Client: The target is ribonuclease VapC5 from Mycobacterium tuberculosis: MSTTPAAGVLDTSVFIATESGRQLDEALIPDRVATTVVTLAELRVGVLAAATTDIRAQRLATLESVADMETLPVDDDAARMWARLRIHLAESGRRVRINDLWIAAVAASRALPVITQDDDFAALDGAASVEIIRV

The starting design is an 83-residue minibinder: MSAAREEFERLAARYQRKMEGLGPAGKLEALREMLPQVKAILRELAARHKAGKLTPQEAKDNGVIVANKLIIRSEIQKLEAQQ

Predicted starting complex, target first:
Amino acid sequence: MSTTPAAGVLDTSVFIATESGRQLDEALIPDRVATTVVTLAELRVGVLAAATTDIRAQRLATLESVADMETLPVDDDAARMWARLRIHLAESGRRVRINDLWIAAVAASRALPVITQDDDFAALDGAASVEIIRV
Amino acid sequence: MSAAREEFERLAARYQRKMEGLGPAGKLEALREMLPQVKAILRELAARHKAGKLTPQEAKDNGVIVANKLIIRSEIQKLEAQQ
Repeated sequence: MSTTPAAGVLDTSVFIATESGRQLDEALIPDRVATTVVTLAELRVGVLAAATTDIRAQRLATLESVADMETLPVDDDAARMWARLRIHLAESGRRVRINDLWIAAVAASRALPVITQDDDFAALDGAASVEIIRV
Repeated sequence: MSAAREEFERLAARYQRKMEGLGPAGKLEALREMLPQVKAILRELAARHKAGKLTPQEAKDNGVIVANKLIIRSEIQKLEAQQ
């Protein structure tokens, strides 16, 4: 039985994993993929913060590849979802990094799963409308 | 370079040459033909990982091949939108 969804939102950790050669379970990555403007921002921070010219060049190449992909905005629906998820976290006593919460909100507002290697998203397990796929 | 990476590079070179001179529809068909073959290479690496036999070089090469699969998927999505 196949449980792979038709589409999904790749978070920053997936792109960093491909850059570093870290193992990914690609069979779980949906056929249709998008990313978010939040991920583009995080990748840009990585370029600006690079310690060496070689690292900067590698990170810039990653950013350029990702910037050409379908990129989802932070819109009003995402903002409403973000607020709901933030209250959920507060009520459950859990924390998620603010940018990861935005990524989850963008994905959930569109009924799309987050595709990630980042354990940070586990804090959202059980939140309504949130689906997390670990790869 | 691992055997999986060498296989991927040969596959990529073959399809790059095949796509030379093709219009959008031909490129789309070629990428759709290539994608299952890339997935097959990754499936073999996944099996080696599950068996505890994945080498550090294979793990690095796996990341490169996955990155290229994502690029191929993105290009297919763009070409499909043009139809």

Which site are we considering?

Consultant: A target surface of helices and loops, mixing hydrophobic Leu10, Phe15 and Met69 with acidic Glu26, Asp31, Asp68 and Glu70. All structures and mutation effects here are inferred from computed predictions, not measured.

Client: The first trial is Lys78→His, in binder helix 3. The starting design has no reliable placement on the target, so its contacts are unknown. Is predicted binding unchanged?

Consultant: No, it goes down. The mutant cannot be placed reliably either, so contacts offer no explanation.

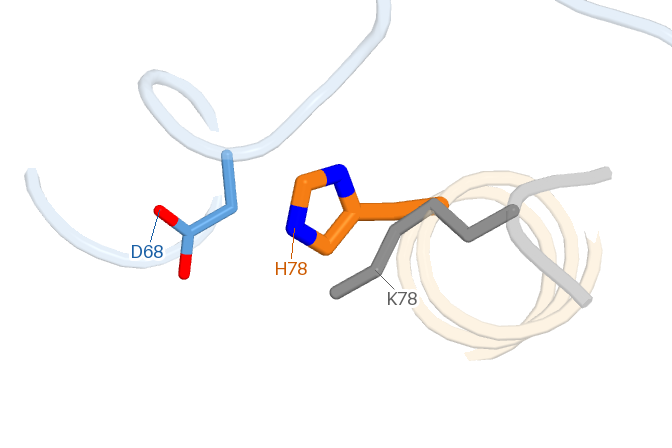
Lys78→His near target Asp68, with the old side chain gray, the new one orange and target residues blue. In every panel, a dashed line is a polar contact in that particular model; the text follows the consensus of the predictions, so the two can differ.

Client: Gain, loss or no change from Arg73→Lys, also in helix 3 and without known partners?

Consultant: A predicted loss. Lysine keeps the positive charge, and the docking remains too uncertain to interpret.

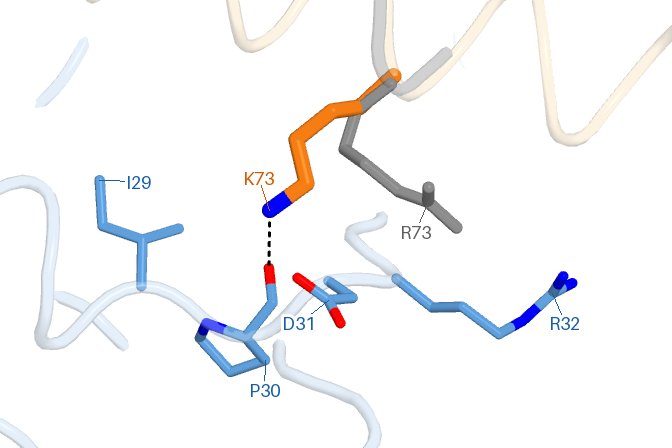
Arg73→Lys with target Ile29, Pro30, Asp31 and Arg32.

Client: Does Ser74→Ile, next door, improve or worsen binding?

Consultant: It is predicted to worsen it. Isoleucine is bulkier and lacks the hydroxyl, but without a settled complex the cause is unclear.

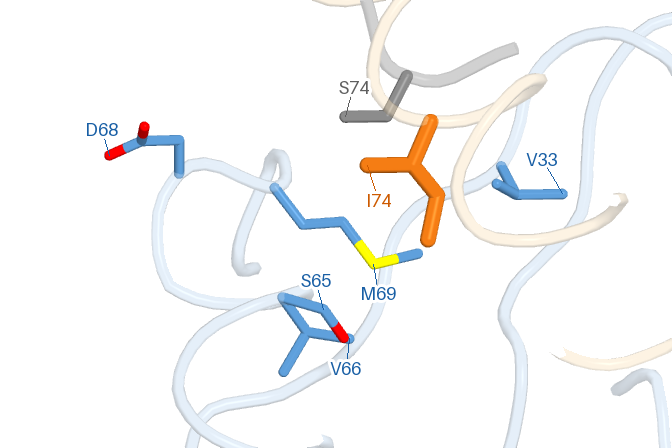
Ser74→Ile with target Val33, Ser65, Val66, Asp68 and Met69.

Client: Could Leu42→Tyr, in helix 2, cost the binder some grip?

Consultant: Yes, the predicted grip loosens. Neither version has trustworthy contacts to compare, and the starting design remains the current lead.

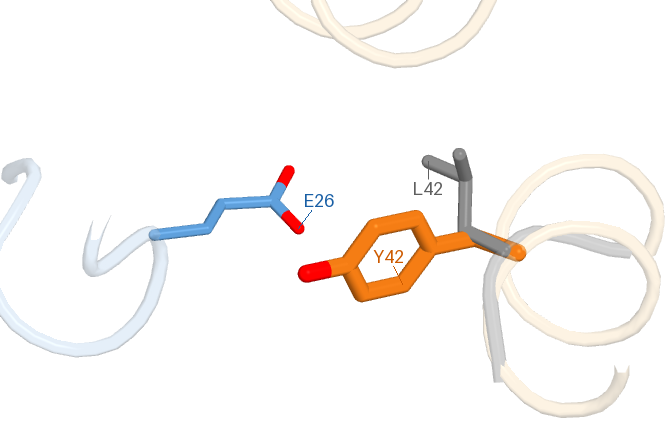
Leu42→Tyr near target Glu26, with the old binder laid onto the new pose.

Client: How would you classify Arg73→Ile: enhancing, neutral or detrimental?

Consultant: Strongly enhancing for predicted affinity. The binder now takes a definite position, with Ile73 against target Asp31. A compact, uncharged side chain probably fits this loop better than long, positive arginine or lysine. This becomes the current lead.

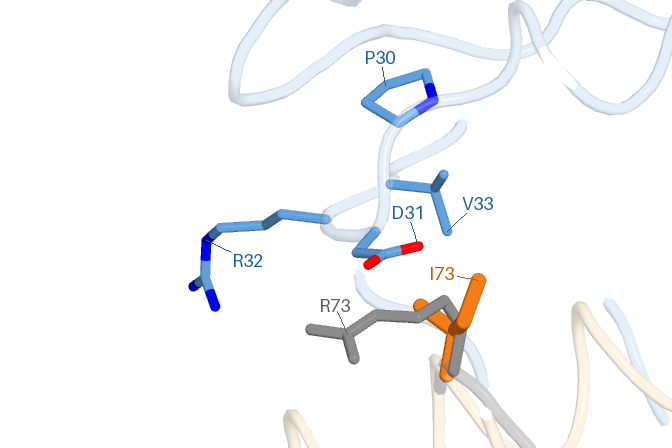
Arg73→Ile with target Pro30, Asp31, Arg32 and Val33.

Client: In that lead, Ala67 in helix 3 grazes target Thr18. Does Ala67→Phe leave binding unchanged?

Consultant: Yes, predicted binding is about the same. The ring reaches target Phe15, Thr62, Ser65 and Val66, and contacts form elsewhere with target Gln23 and Leu24. However, binder Val66 leaves target Thr18 and Glu26, and binder Gln77 loses its hydrogen bond to target Glu70. These changes may cancel out. Alanine stays.

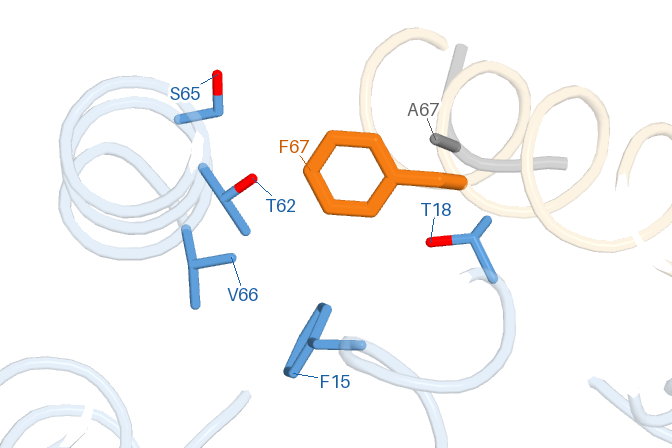
Ala67→Phe with target Phe15, Thr18, Thr62, Ser65 and Val66.

Client: Binder Leu42 now rests against target Glu26. Gain, loss or no change from Leu42→Arg?

Consultant: A large predicted loss, and the binder no longer docks convincingly. Although arginine could in principle pair with glutamate, both it and tyrosine fare worse than leucine, suggesting that a moderately sized nonpolar side chain fits here.

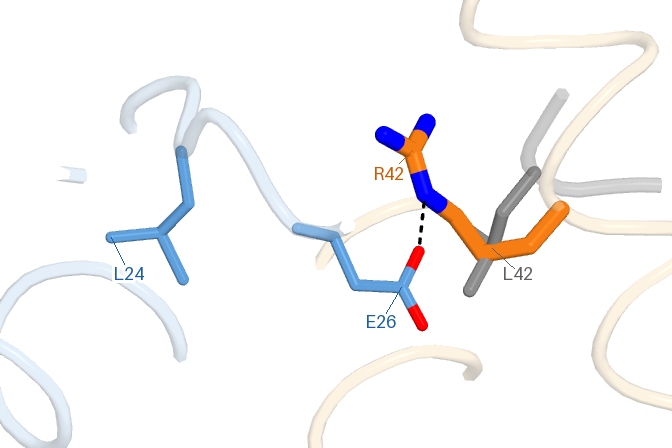
Leu42→Arg with target Leu24 and Glu26.

Client: Gln77 in binder helix 3 lies against target Arg32 and hydrogen-bonds to target Glu70 and the Val33 backbone. Does Gln77→Glu improve or worsen binding?

Consultant: It worsens predicted binding sharply, leaving no dependable placement. Glutamate has a similar shape, but lacks the amide's hydrogen-bond donor and would bring negative charge near target Glu70. Either could explain the drop.

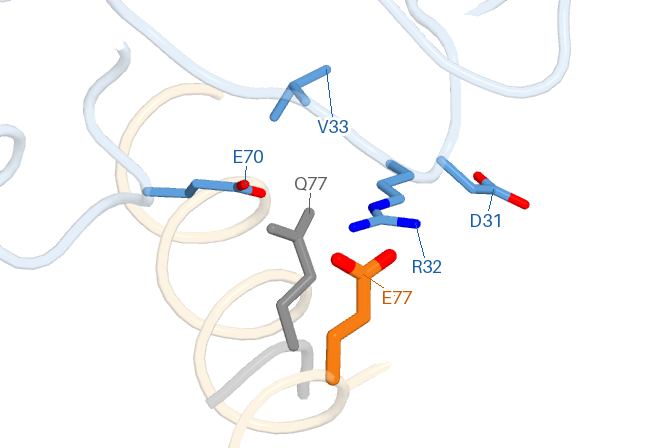
Gln77→Glu with target Asp31, Arg32, Val33 and Glu70.

Client: Glu75, on the same helix, sits near target Asp68, another negative charge. Could Glu75→His cost some grip?

Consultant: No, the modelled grip stays about as before. Histidine just brushes Asp68. Binder Ala67 gains packing with target Thr18 and binder Lys78 bonds to the Asp68 backbone, while binder Ile71 loses target Ser65. Removing the repulsion seems to bring little net benefit, so glutamate stays.

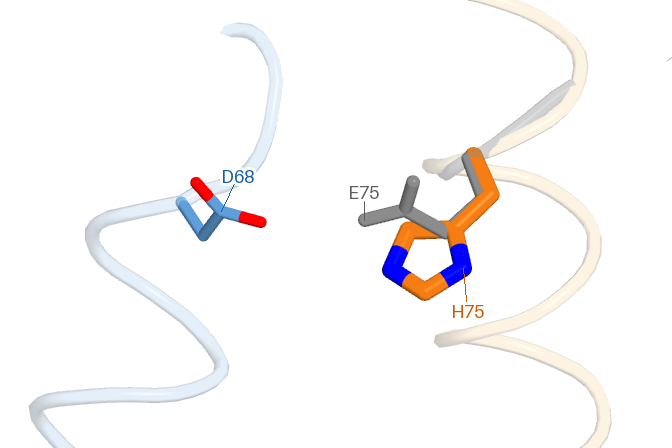
Glu75→His near target Asp68.

Client: Ala13 in binder helix 1 has no lasting target contact. Is Ala13→Arg enhancing, neutral or detrimental?

Consultant: Neutral in the prediction. Binder Leu54 picks up target Gln23, but the arginine itself finds no steady partner, probably because it lies outside the interface. The mutation is not kept.

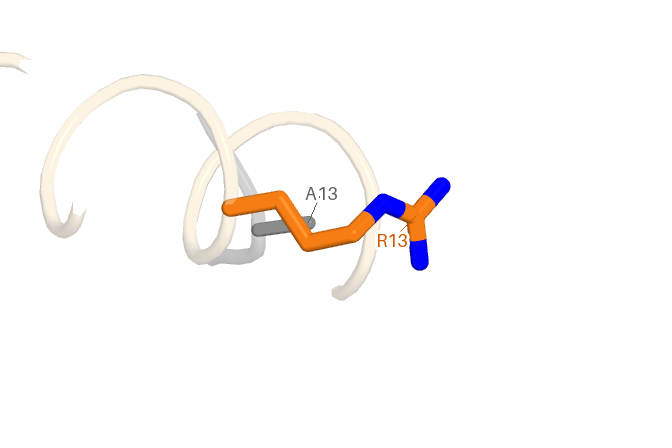
Ala13→Arg, with no target residue close enough to draw.

Client: Gly63 in binder helix 3 lightly touches target Thr18 and Gly21. Does Gly63→Thr leave binding unchanged?

Consultant: No, predicted binding goes down. Threonine packs against both and hydrogen-bonds to the backbone of target Gly21 and Arg22, with some packing gained elsewhere too. Yet binder His49, Val66 and Leu70 lose their packing with target Gln23, Thr18 and Phe15, respectively. The added bulk may shift the binder away from more valuable contacts.

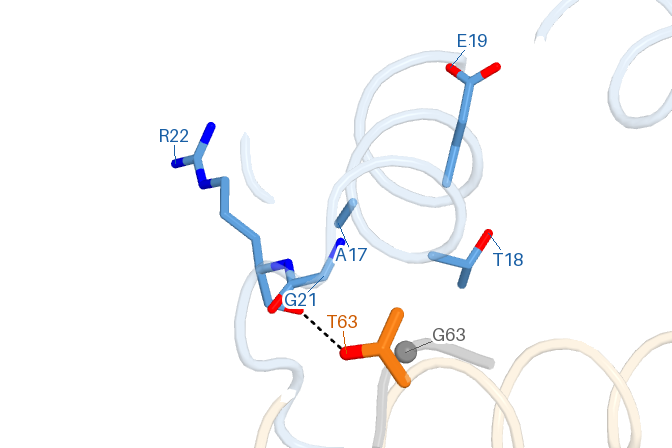
Gly63→Thr with target Ala17, Thr18, Glu19, Gly21 and Arg22.

Client: Lys60, also in helix 3, skims target Gly21. Gain, loss or no change from Lys60→Leu?

Consultant: A slight predicted gain, which makes this the current lead. Leucine only brushes target Ser20 and Gly21, while binder Ala67 settles against target Thr18. A subtle adjustment of the helix may help, though the contacts explain little.

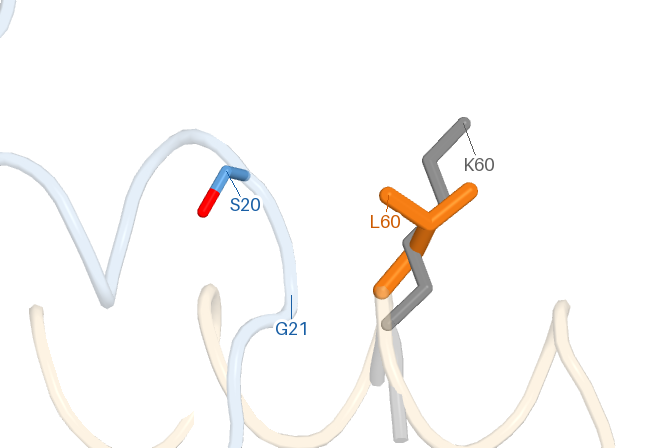
Lys60→Leu with target Ser20 and Gly21.

Client: Binder Gln77 still engages target Arg32, Val33 and Glu70. Can you tell me whether Gln77→Asn improves or worsens binding?

Consultant: Neither; the prediction looks neutral. Asparagine keeps the Arg32 and Val33 contacts and bonds to the target's Asp31 backbone in place of Glu70. Binder Leu70 and Ile73 add packing with target Ile29 and Arg32, respectively. Given the glutamate result, a neutral amide seems to matter more than its length. Glutamine stays.

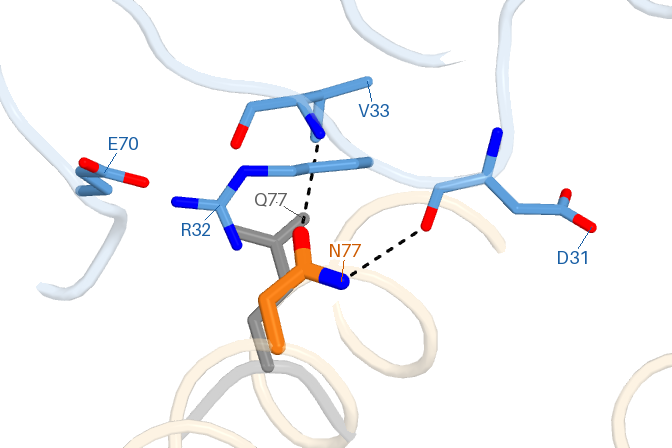
Gln77→Asn with target Asp31, Arg32, Val33 and Glu70.

Client: Binder Lys78 forms a salt bridge with target Asp68 in the current lead. Could Lys78→Arg weaken the hold?

Consultant: Yes, the predicted hold loosens. Arginine keeps the charge but makes no stable target contact. Binder Lys69 trades its hydrogen bond to the target's Glu26 backbone for packing, and binder Ala67 and Leu70 lose target Thr18 and Phe15. Since histidine also fares worse, lysine's particular reach and charged tip may suit this spot.

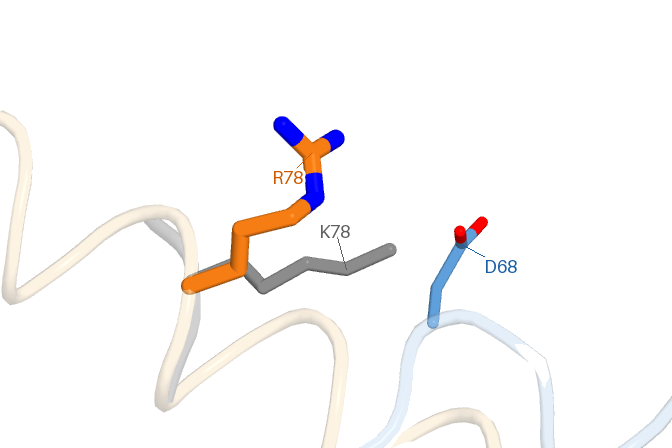
Lys78→Arg near target Asp68.

Client: Asn62 in binder helix 3 only just reaches target Gln23. How would you classify Asn62→Gln?

Consultant: Enhancing for computed affinity. Glutamine hydrogen-bonds to Gln23, probably because the extra methylene brings its amide within range. This becomes the current lead.

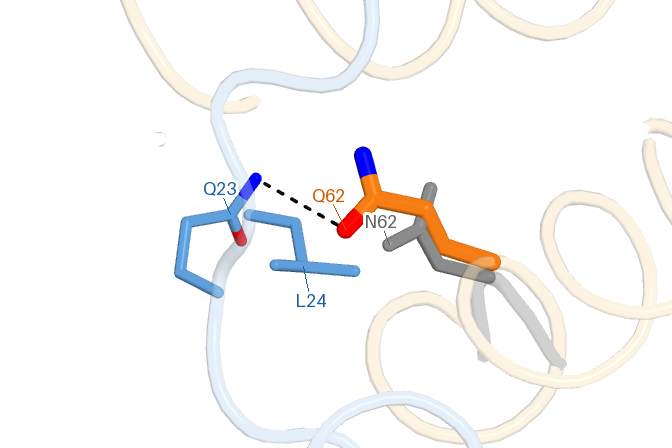
Asn62→Gln with target Gln23 and Leu24.

Client: Binder Ile73 sits against target Asp31. Does the reversal Ile73→Arg leave binding unchanged?

Consultant: No, predicted binding falls steeply. Arginine forms salt bridges with target Glu26 and Asp31 and bonds to the backbone of target Ile29 and Pro30. Contacts elsewhere rearrange: binder His49 gains a hydrogen bond to target Gln23, but binder Gln62 loses its own, binder Lys69 loses its bond to the Glu26 backbone, and binder Ala67 leaves target Thr18. Accommodating arginine may cost more than its new bonds repay, so isoleucine stays.

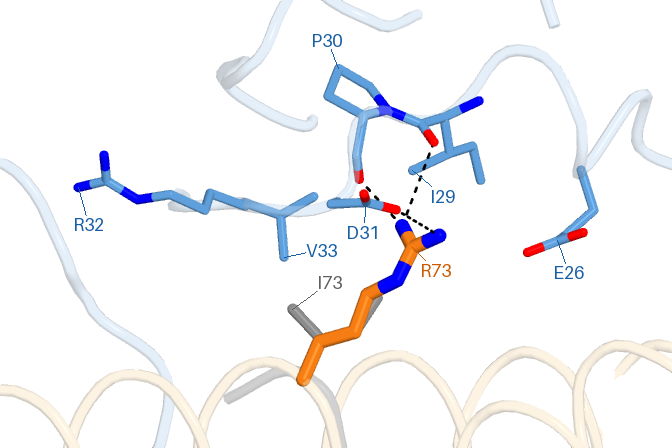
Ile73→Arg with target Glu26, Ile29, Pro30, Asp31, Arg32 and Val33.

Client: Which design comes out best overall?

Consultant: The one carrying Lys60→Leu + Asn62→Gln + Arg73→Ile, which has a confidently modelled interface and is predicted to bind far better than the start.

Its sequence is: MSAAREEFERLAARYQRKMEGLGPAGKLEALREMLPQVKAILRELAARHKAGKLTPQEALDQGVIVANKLIIISEIQKLEAQQ

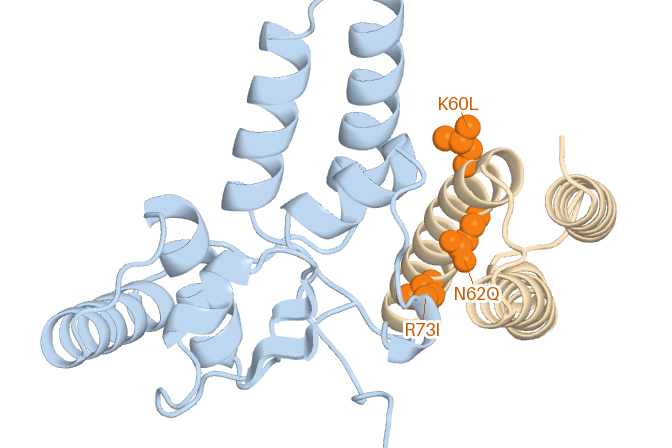
The final complex, with the target pale blue, the binder pale orange and the side chains that differ from the start as orange spheres.

Client: What does this target want from a binder?

Consultant: The predictions favor a largely nonpolar face on binder helix 3. Its Val66 and Ala67 meet target Thr18, Leu70 meets target Leu10 and Phe15, Ile71 meets target Ser65, and small Ser74 meets target Met69. Isoleucine at 73, against target Asp31, brings the largest gain. From helix 2, Leu42 rests on target Glu26 and His49 on target Gln23.

Around that face, they favor polar groups with suitable reach: glutamine at 62 for target Gln23, a neutral amide at 77 for the target's Val33 backbone, and lysine at 78 for target Asp68. Binder Lys39 and Lys69 pair with target Asp31 and Glu26, though no trial tests them. Leucine at 60 helps slightly.

They disfavor arginine or lysine at 73, arginine or tyrosine at 42, glutamate at 77, threonine in place of Gly63 and arginine at 78. Isoleucine at 74 and histidine at 78 also fare worse, though they are tried only in the uncertainly placed start. Avoid adding positive charge merely because an acid is nearby, and judge each new contact by what it displaces.